# Mutating a minibinder against the dinitrogenase iron-molybdenum cofactor protein from Peptococcaceae

Target sequence: MIRVAFCSQNGQYVDAHFASCPHLFVYEIGVRGARPLEKISFSEAEQGEEDRVARRLQALRGCSFLYCRQIGGPAAARLVQSGIYPLKAEAETTIAAASNRLEKLLQTNPPPWLKKQMFRKPIPEQSDVKGGSAHG

Starting binder sequence: MRVRVISEISFNGVTHREIDEVEDELEDLKQGSRDLIEFVVEPQSKADGTHEVKYYWDDENQQFVFVVTFNFYSGDVQTVSVAVKRLPDN

All structures and binding outcomes here were computed, and none was tested by experiment.

## Asp35→Asn + Gln44→Met

Asp35→Asn + Gln44→Met was worth a look, because it left predicted binding about where it started. In the binder's helix, Asn35 kept the hydrogen bond and packing that aspartate had made with target Thr108, but lost a bond to the backbone of target Asn109. In the following loop, Met44 lay against target Leu87 as glutamine had. Neither mutation was kept.

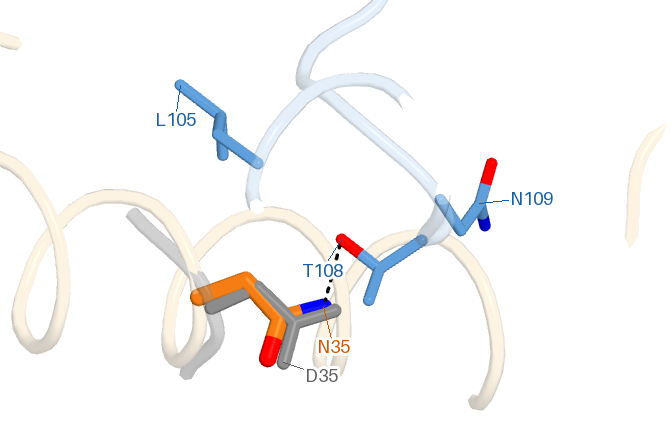
Asp35→Asn beside target Leu105, Thr108 and Asn109, with the old side chain in gray, the new one in orange and target residues in blue. The close-ups each come from a single predicted structure, whose polar contacts are dashed; only those that persist from model to model count as bonds in the text.

## Gly32→Arg + Ala47→Met

When Gly32→Arg + Ala47→Met was set against the starting design, the predicted advantage went to the starting design. Glycine had only grazed target Asn109, whereas Arg32 reached from the helix to hydrogen-bond with it and with the backbone of target Pro110. It also brought a positive charge near target Lys115, whose salt bridge to binder Asp24 disappeared. Repulsion may have outweighed the new bonds, although Met47, which kept alanine's contacts, could share the blame.

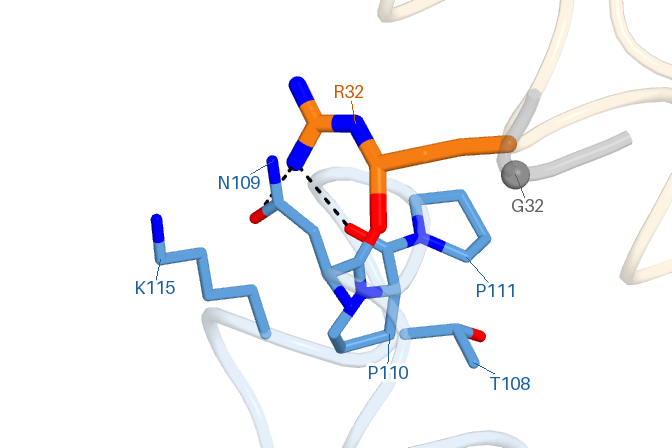
Gly32→Arg with target Asn109, Pro110 and Lys115.

## Ile9→Leu

Put simply, Ile9→Leu was predicted to leave the binder sticking about as tightly as before. This side chain on the first strand stayed against target Val80 and traded target Trp113 for Tyr85. The hydrophobic patch apparently accepted either isomer, and isoleucine was retained.

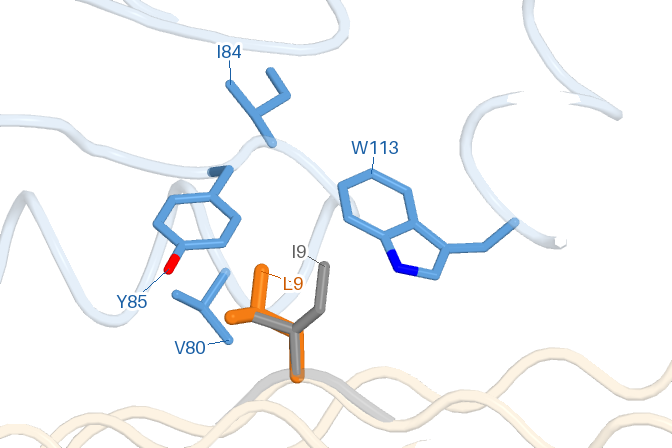
Ile9→Leu among target Val80, Tyr85 and Trp113.

## Ser7→Ile

When Ser7→Ile was made, predicted binding fell sharply. Both side chains rested on target Trp113, but the mutant lost the contact between that ring and neighbouring binder Ile9, along with the packing of binder Asp48 against target Lys88. A bulky, branched residue may have crowded this part of the first strand. Serine stayed.

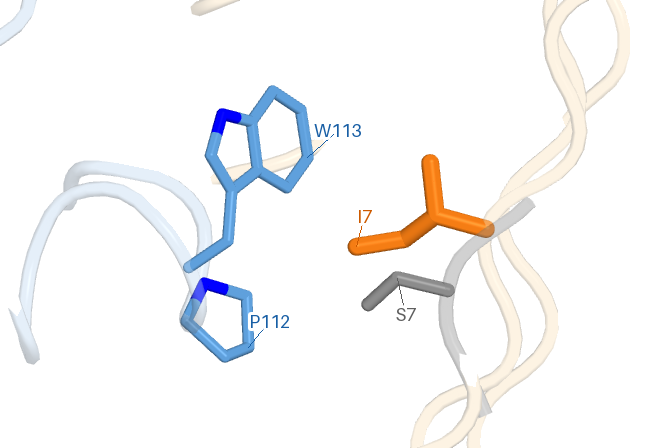
Ser7→Ile next to target Pro112 and Trp113.

## Asp35→Asn

With Asp35→Asn alone, the binder was expected to bind more avidly, and this mutant became the best design so far. Asn35 still touched target Thr108 but made neither of aspartate's hydrogen bonds. Among several shifts elsewhere, binder Glu18 settled against target Trp113 and binder Asp20 against target Pro112, while binder Leu29 left that proline. These exchanges did not clearly explain the gain. The comparison with the first mutant did suggest that Met44 had cancelled a benefit there.

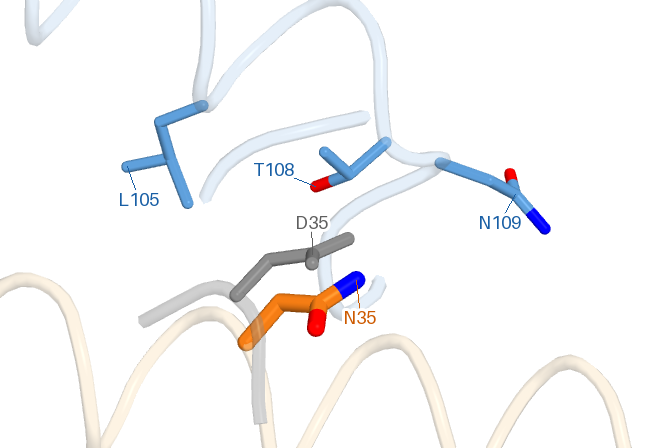
Asp35→Asn with target Leu105, Thr108 and Asn109.

## Glu38→Trp

After Glu38→Trp, the complex was predicted to form far less readily, and the mutation was dropped. Glu38, on the helix, had only brushed target Arg101, and tryptophan found no lasting partner. Next door, binder Phe39 lost its packing with target Phe65 and Leu87 and its backbone hydrogen bond to target Arg101. The large ring may have unsettled this neighbour, and removing a negative charge near the arginine may also have hurt.

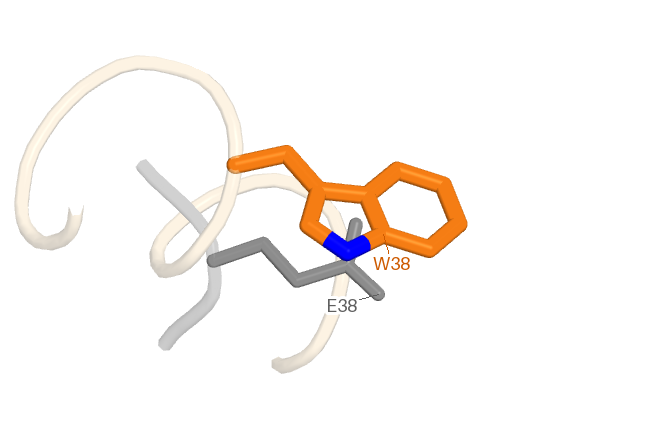
Glu38→Trp, with no target residue near enough to be drawn.

## Glu18→Ala

Glu18→Ala deserved attention, because it greatly impaired predicted binding. From the second strand, glutamate had lain against target Trp113 and formed a salt bridge with target Lys116. Alanine sustained neither contact and was not kept. Since length and charge were removed together, this mutant could not show which mattered more.

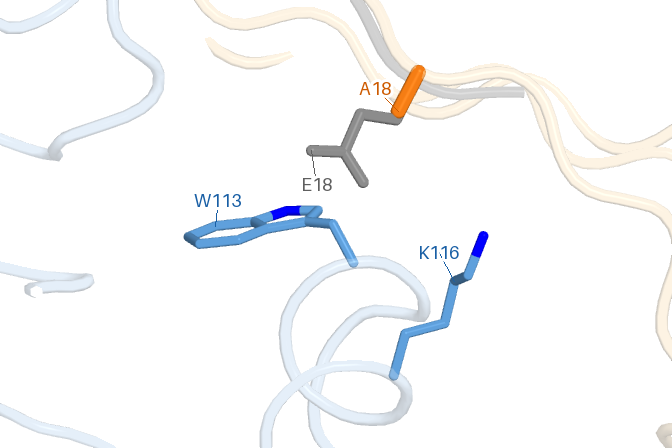
Glu18→Ala with target Trp113 and Lys116.

## Asp28→Lys + Asn35→Tyr

Between Asp28→Lys + Asn35→Tyr and the best design so far, the prediction favored the existing design by a wide margin. Binder Asp28 had skimmed target Asn109, and binder Asn35 had rested on target Thr108. The mutant could not be placed reliably on the target, so its contacts were unknown. The charge reversal, the bulky ring or both could have been responsible.

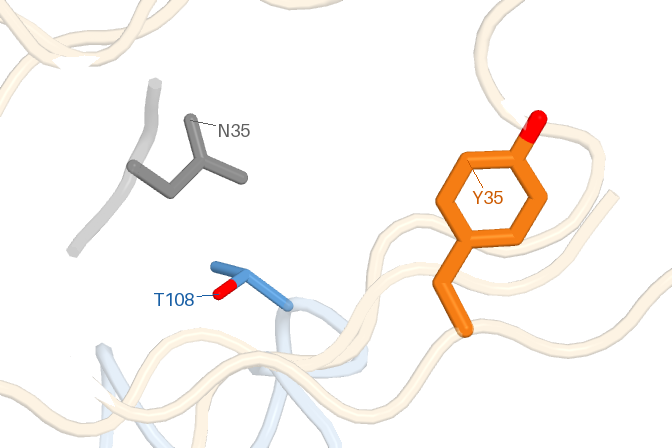
Asn35→Tyr near target Thr108, with the mutant laid onto the earlier design's pose.

## Leu36→Asn + Pro43→Asn

In short, Leu36→Asn + Pro43→Asn left the modelled grip about the same, and the pair was set aside. Binder Asn36 touched target Pro111 as leucine had. At the end of the helix, where proline had made only glancing contacts, Asn43 hydrogen-bonded to target Tyr67 and leaned on target Arg101. A gain at one position might have hidden a loss at the other.

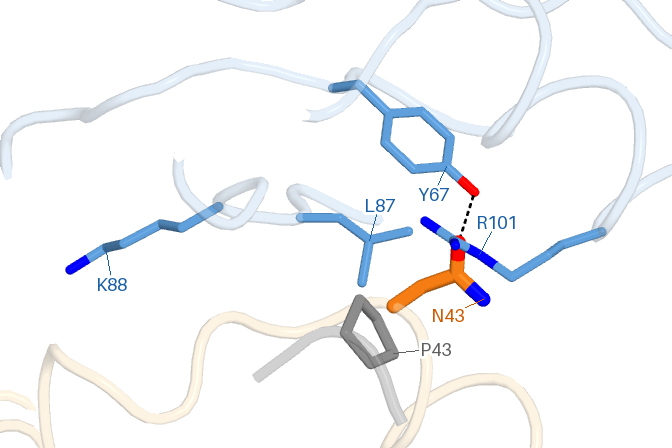
Pro43→Asn among target Tyr67, Leu87 and Arg101.

## Ile9→Ala + Val22→Leu

Making Ile9→Ala + Val22→Leu sent predicted binding far down, and no trustworthy bound arrangement emerged. Binder Ile9 had covered target Val80, Gly83 and Tyr85, while Val22, on the binder's second strand, had met target Pro112. Alanine plausibly left a hydrophobic gap, but crowding by the larger leucine could not be excluded. Both were discarded.

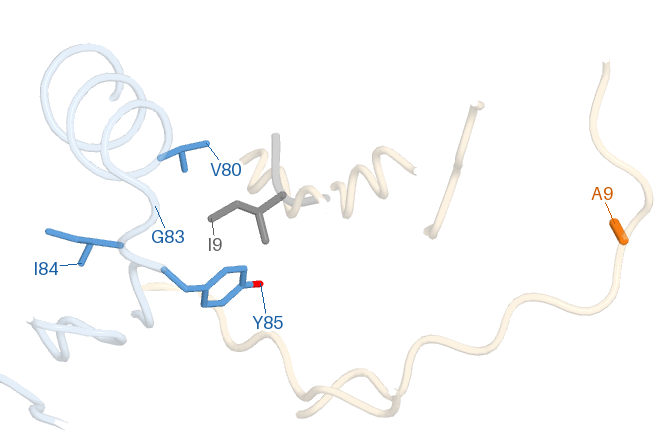
Ile9→Ala near target Val80, Gly83 and Tyr85, with the mutant laid onto the earlier design's pose.

## Asp28→Glu + Pro43→Ser

With Asp28→Glu + Pro43→Ser, the binder was predicted to hold the target more avidly, and both mutations joined Asn35 in the best design so far. Binder Glu28 remained at the fringe of target Asn109. Binder Ser43 and Gln44 now lay against target Leu87, which binder Phe39 left, and binder Ser45 met target Glu90. Replacing the rigid proline may have let the helix end and loop settle closer, although neither mutation was tested alone.

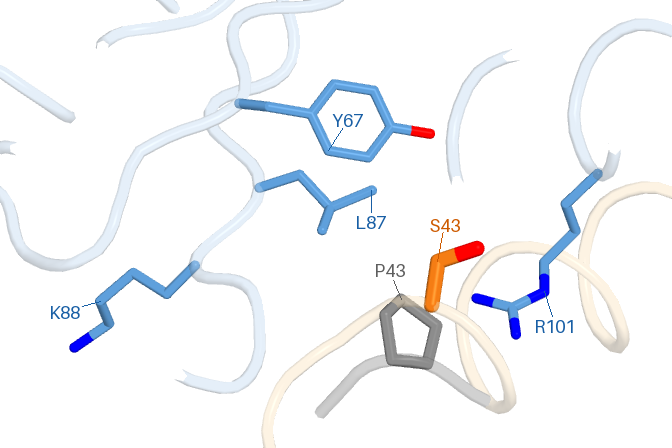
Pro43→Ser with target Tyr67, Leu87, Lys88 and Arg101.

## Glu18→Ile

Once the binder carried Glu18→Ile, its complex was expected to form about as readily as before, so glutamate stayed. Isoleucine gave up the salt bridge to target Lys116 but still covered target Trp113. Read beside the alanine mutant of an earlier design, this suggested that bulk against the ring mattered more than negative charge.

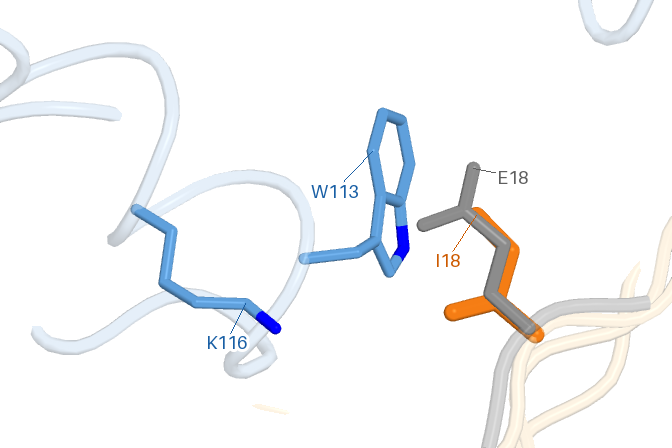
Glu18→Ile with target Trp113 and Lys116.

## Leu36→Phe

Leu36→Phe merited a look, because it improved predicted binding, giving a new best design so far. Leucine had reached from the helix to target Pro111 and Trp113. Phenylalanine kept these and added target Phe65, Tyr85, Leu105 and Leu114. Its larger, flat ring probably filled a hydrophobic pocket that leucine and asparagine had only bordered. The gain came even though binder Glu18 lost its salt bridge to target Lys116.

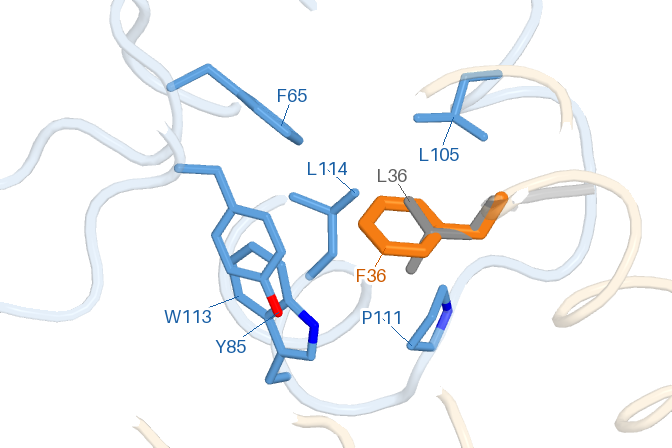
Leu36→Phe among target Phe65, Tyr85, Leu105, Pro111, Trp113 and Leu114.

## Ser7→Thr + Glu18→Ala

Ser7→Thr + Glu18→Ala, compared with the best design so far, came out behind in predicted binding and was dropped. Both new side chains still touched target Trp113, but binder Phe36 lost target Phe65 and Tyr85, and binder Asp48 lost a salt bridge to target Arg69. Branching at position 7 or trimming at position 18 may have shifted how the binder sat. Earlier mutants made both plausible.

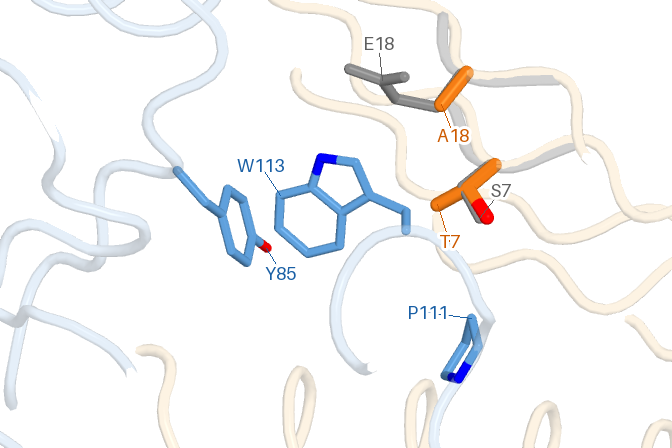
Ser7→Thr + Glu18→Ala with target Tyr85, Pro111 and Trp113.

## Phe11→Trp

In plain terms, Phe11→Trp left the binder sticking much as before in the prediction. From the first strand, phenylalanine had covered target Gly73, Ala76, Ala77 and Val80, a helix face of small residues. Tryptophan kept target Ala76 and otherwise moved to target Ile71, Pro86 and Lys88. One patch seemed to substitute for the other, and phenylalanine was retained.

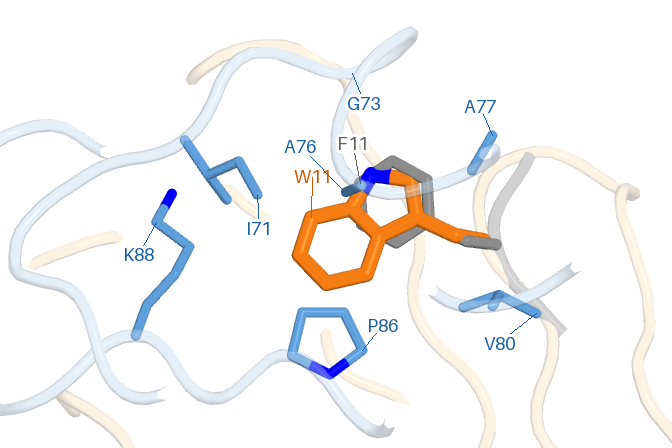
Phe11→Trp amid target Ile71, Gly73, Ala76, Ala77, Val80, Pro86 and Lys88.

## Glu18→Arg

When Glu18→Arg was introduced, computed binding stayed roughly level, and the mutation was not adopted. Arginine preserved the packing against target Trp113 and added a hydrogen bond to the backbone of target Gly83. That even a reversed charge was tolerated supported the idea that this position mainly supplied a carbon chain to lie along the ring.

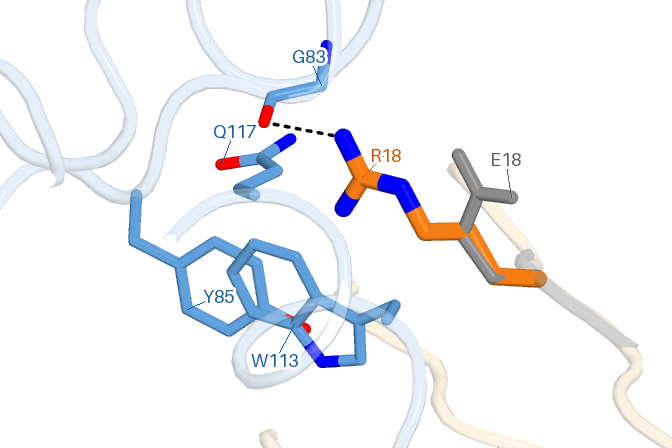
Glu18→Arg with target Gly83, Tyr85 and Trp113.

## The final design

The best design overall carried Asp28→Glu + Asp35→Asn + Leu36→Phe + Pro43→Ser. Its predicted binding was far better than that of the starting design, and its interface was modelled with confidence.

Final binder sequence: MRVRVISEISFNGVTHREIDEVEDELEELKQGSRNFIEFVVESQSKADGTHEVKYYWDDENQQFVFVVTFNFYSGDVQTVSVAVKRLPDN

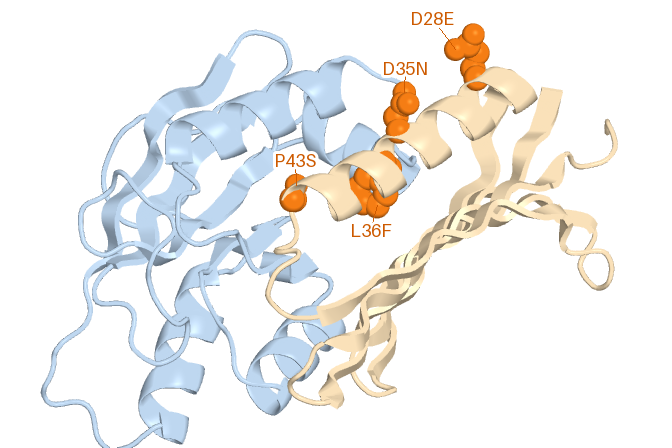
The whole final complex, with the target in pale blue, the binder in pale orange and the side chains that differ from the start as orange spheres.

## What the target wanted from a binder

The predictions favored an aromatic core on the binder's helix, with Phe36 in the pocket around target Phe65, Tyr85 and Trp113, and Phe39 against target Leu87, Leu102 and Leu105. On the binder's strands, they favored a small serine at position 7, isoleucine or leucine at 9, an aromatic ring at 11, and something larger than alanine at 18, whether acidic, basic or nonpolar.

Toward the binder's edge, they preferred neutral asparagine to aspartate at 35, and serine at 43 in company with glutamate at 28. Polar contacts lined this edge in the final model, with binder Glu42 paired to target Arg101, binder Ser45 to target Glu90, and binder Asp48 to target Arg69.

The clearest changes to avoid were isoleucine at 7, alanine at 18 and tryptophan at 38. Arginine at 32, lysine at 28, tyrosine at 35, alanine at 9 and threonine at 7 also appeared in mutants predicted to bind less well, but only alongside a second mutation, so the case against each was less certain.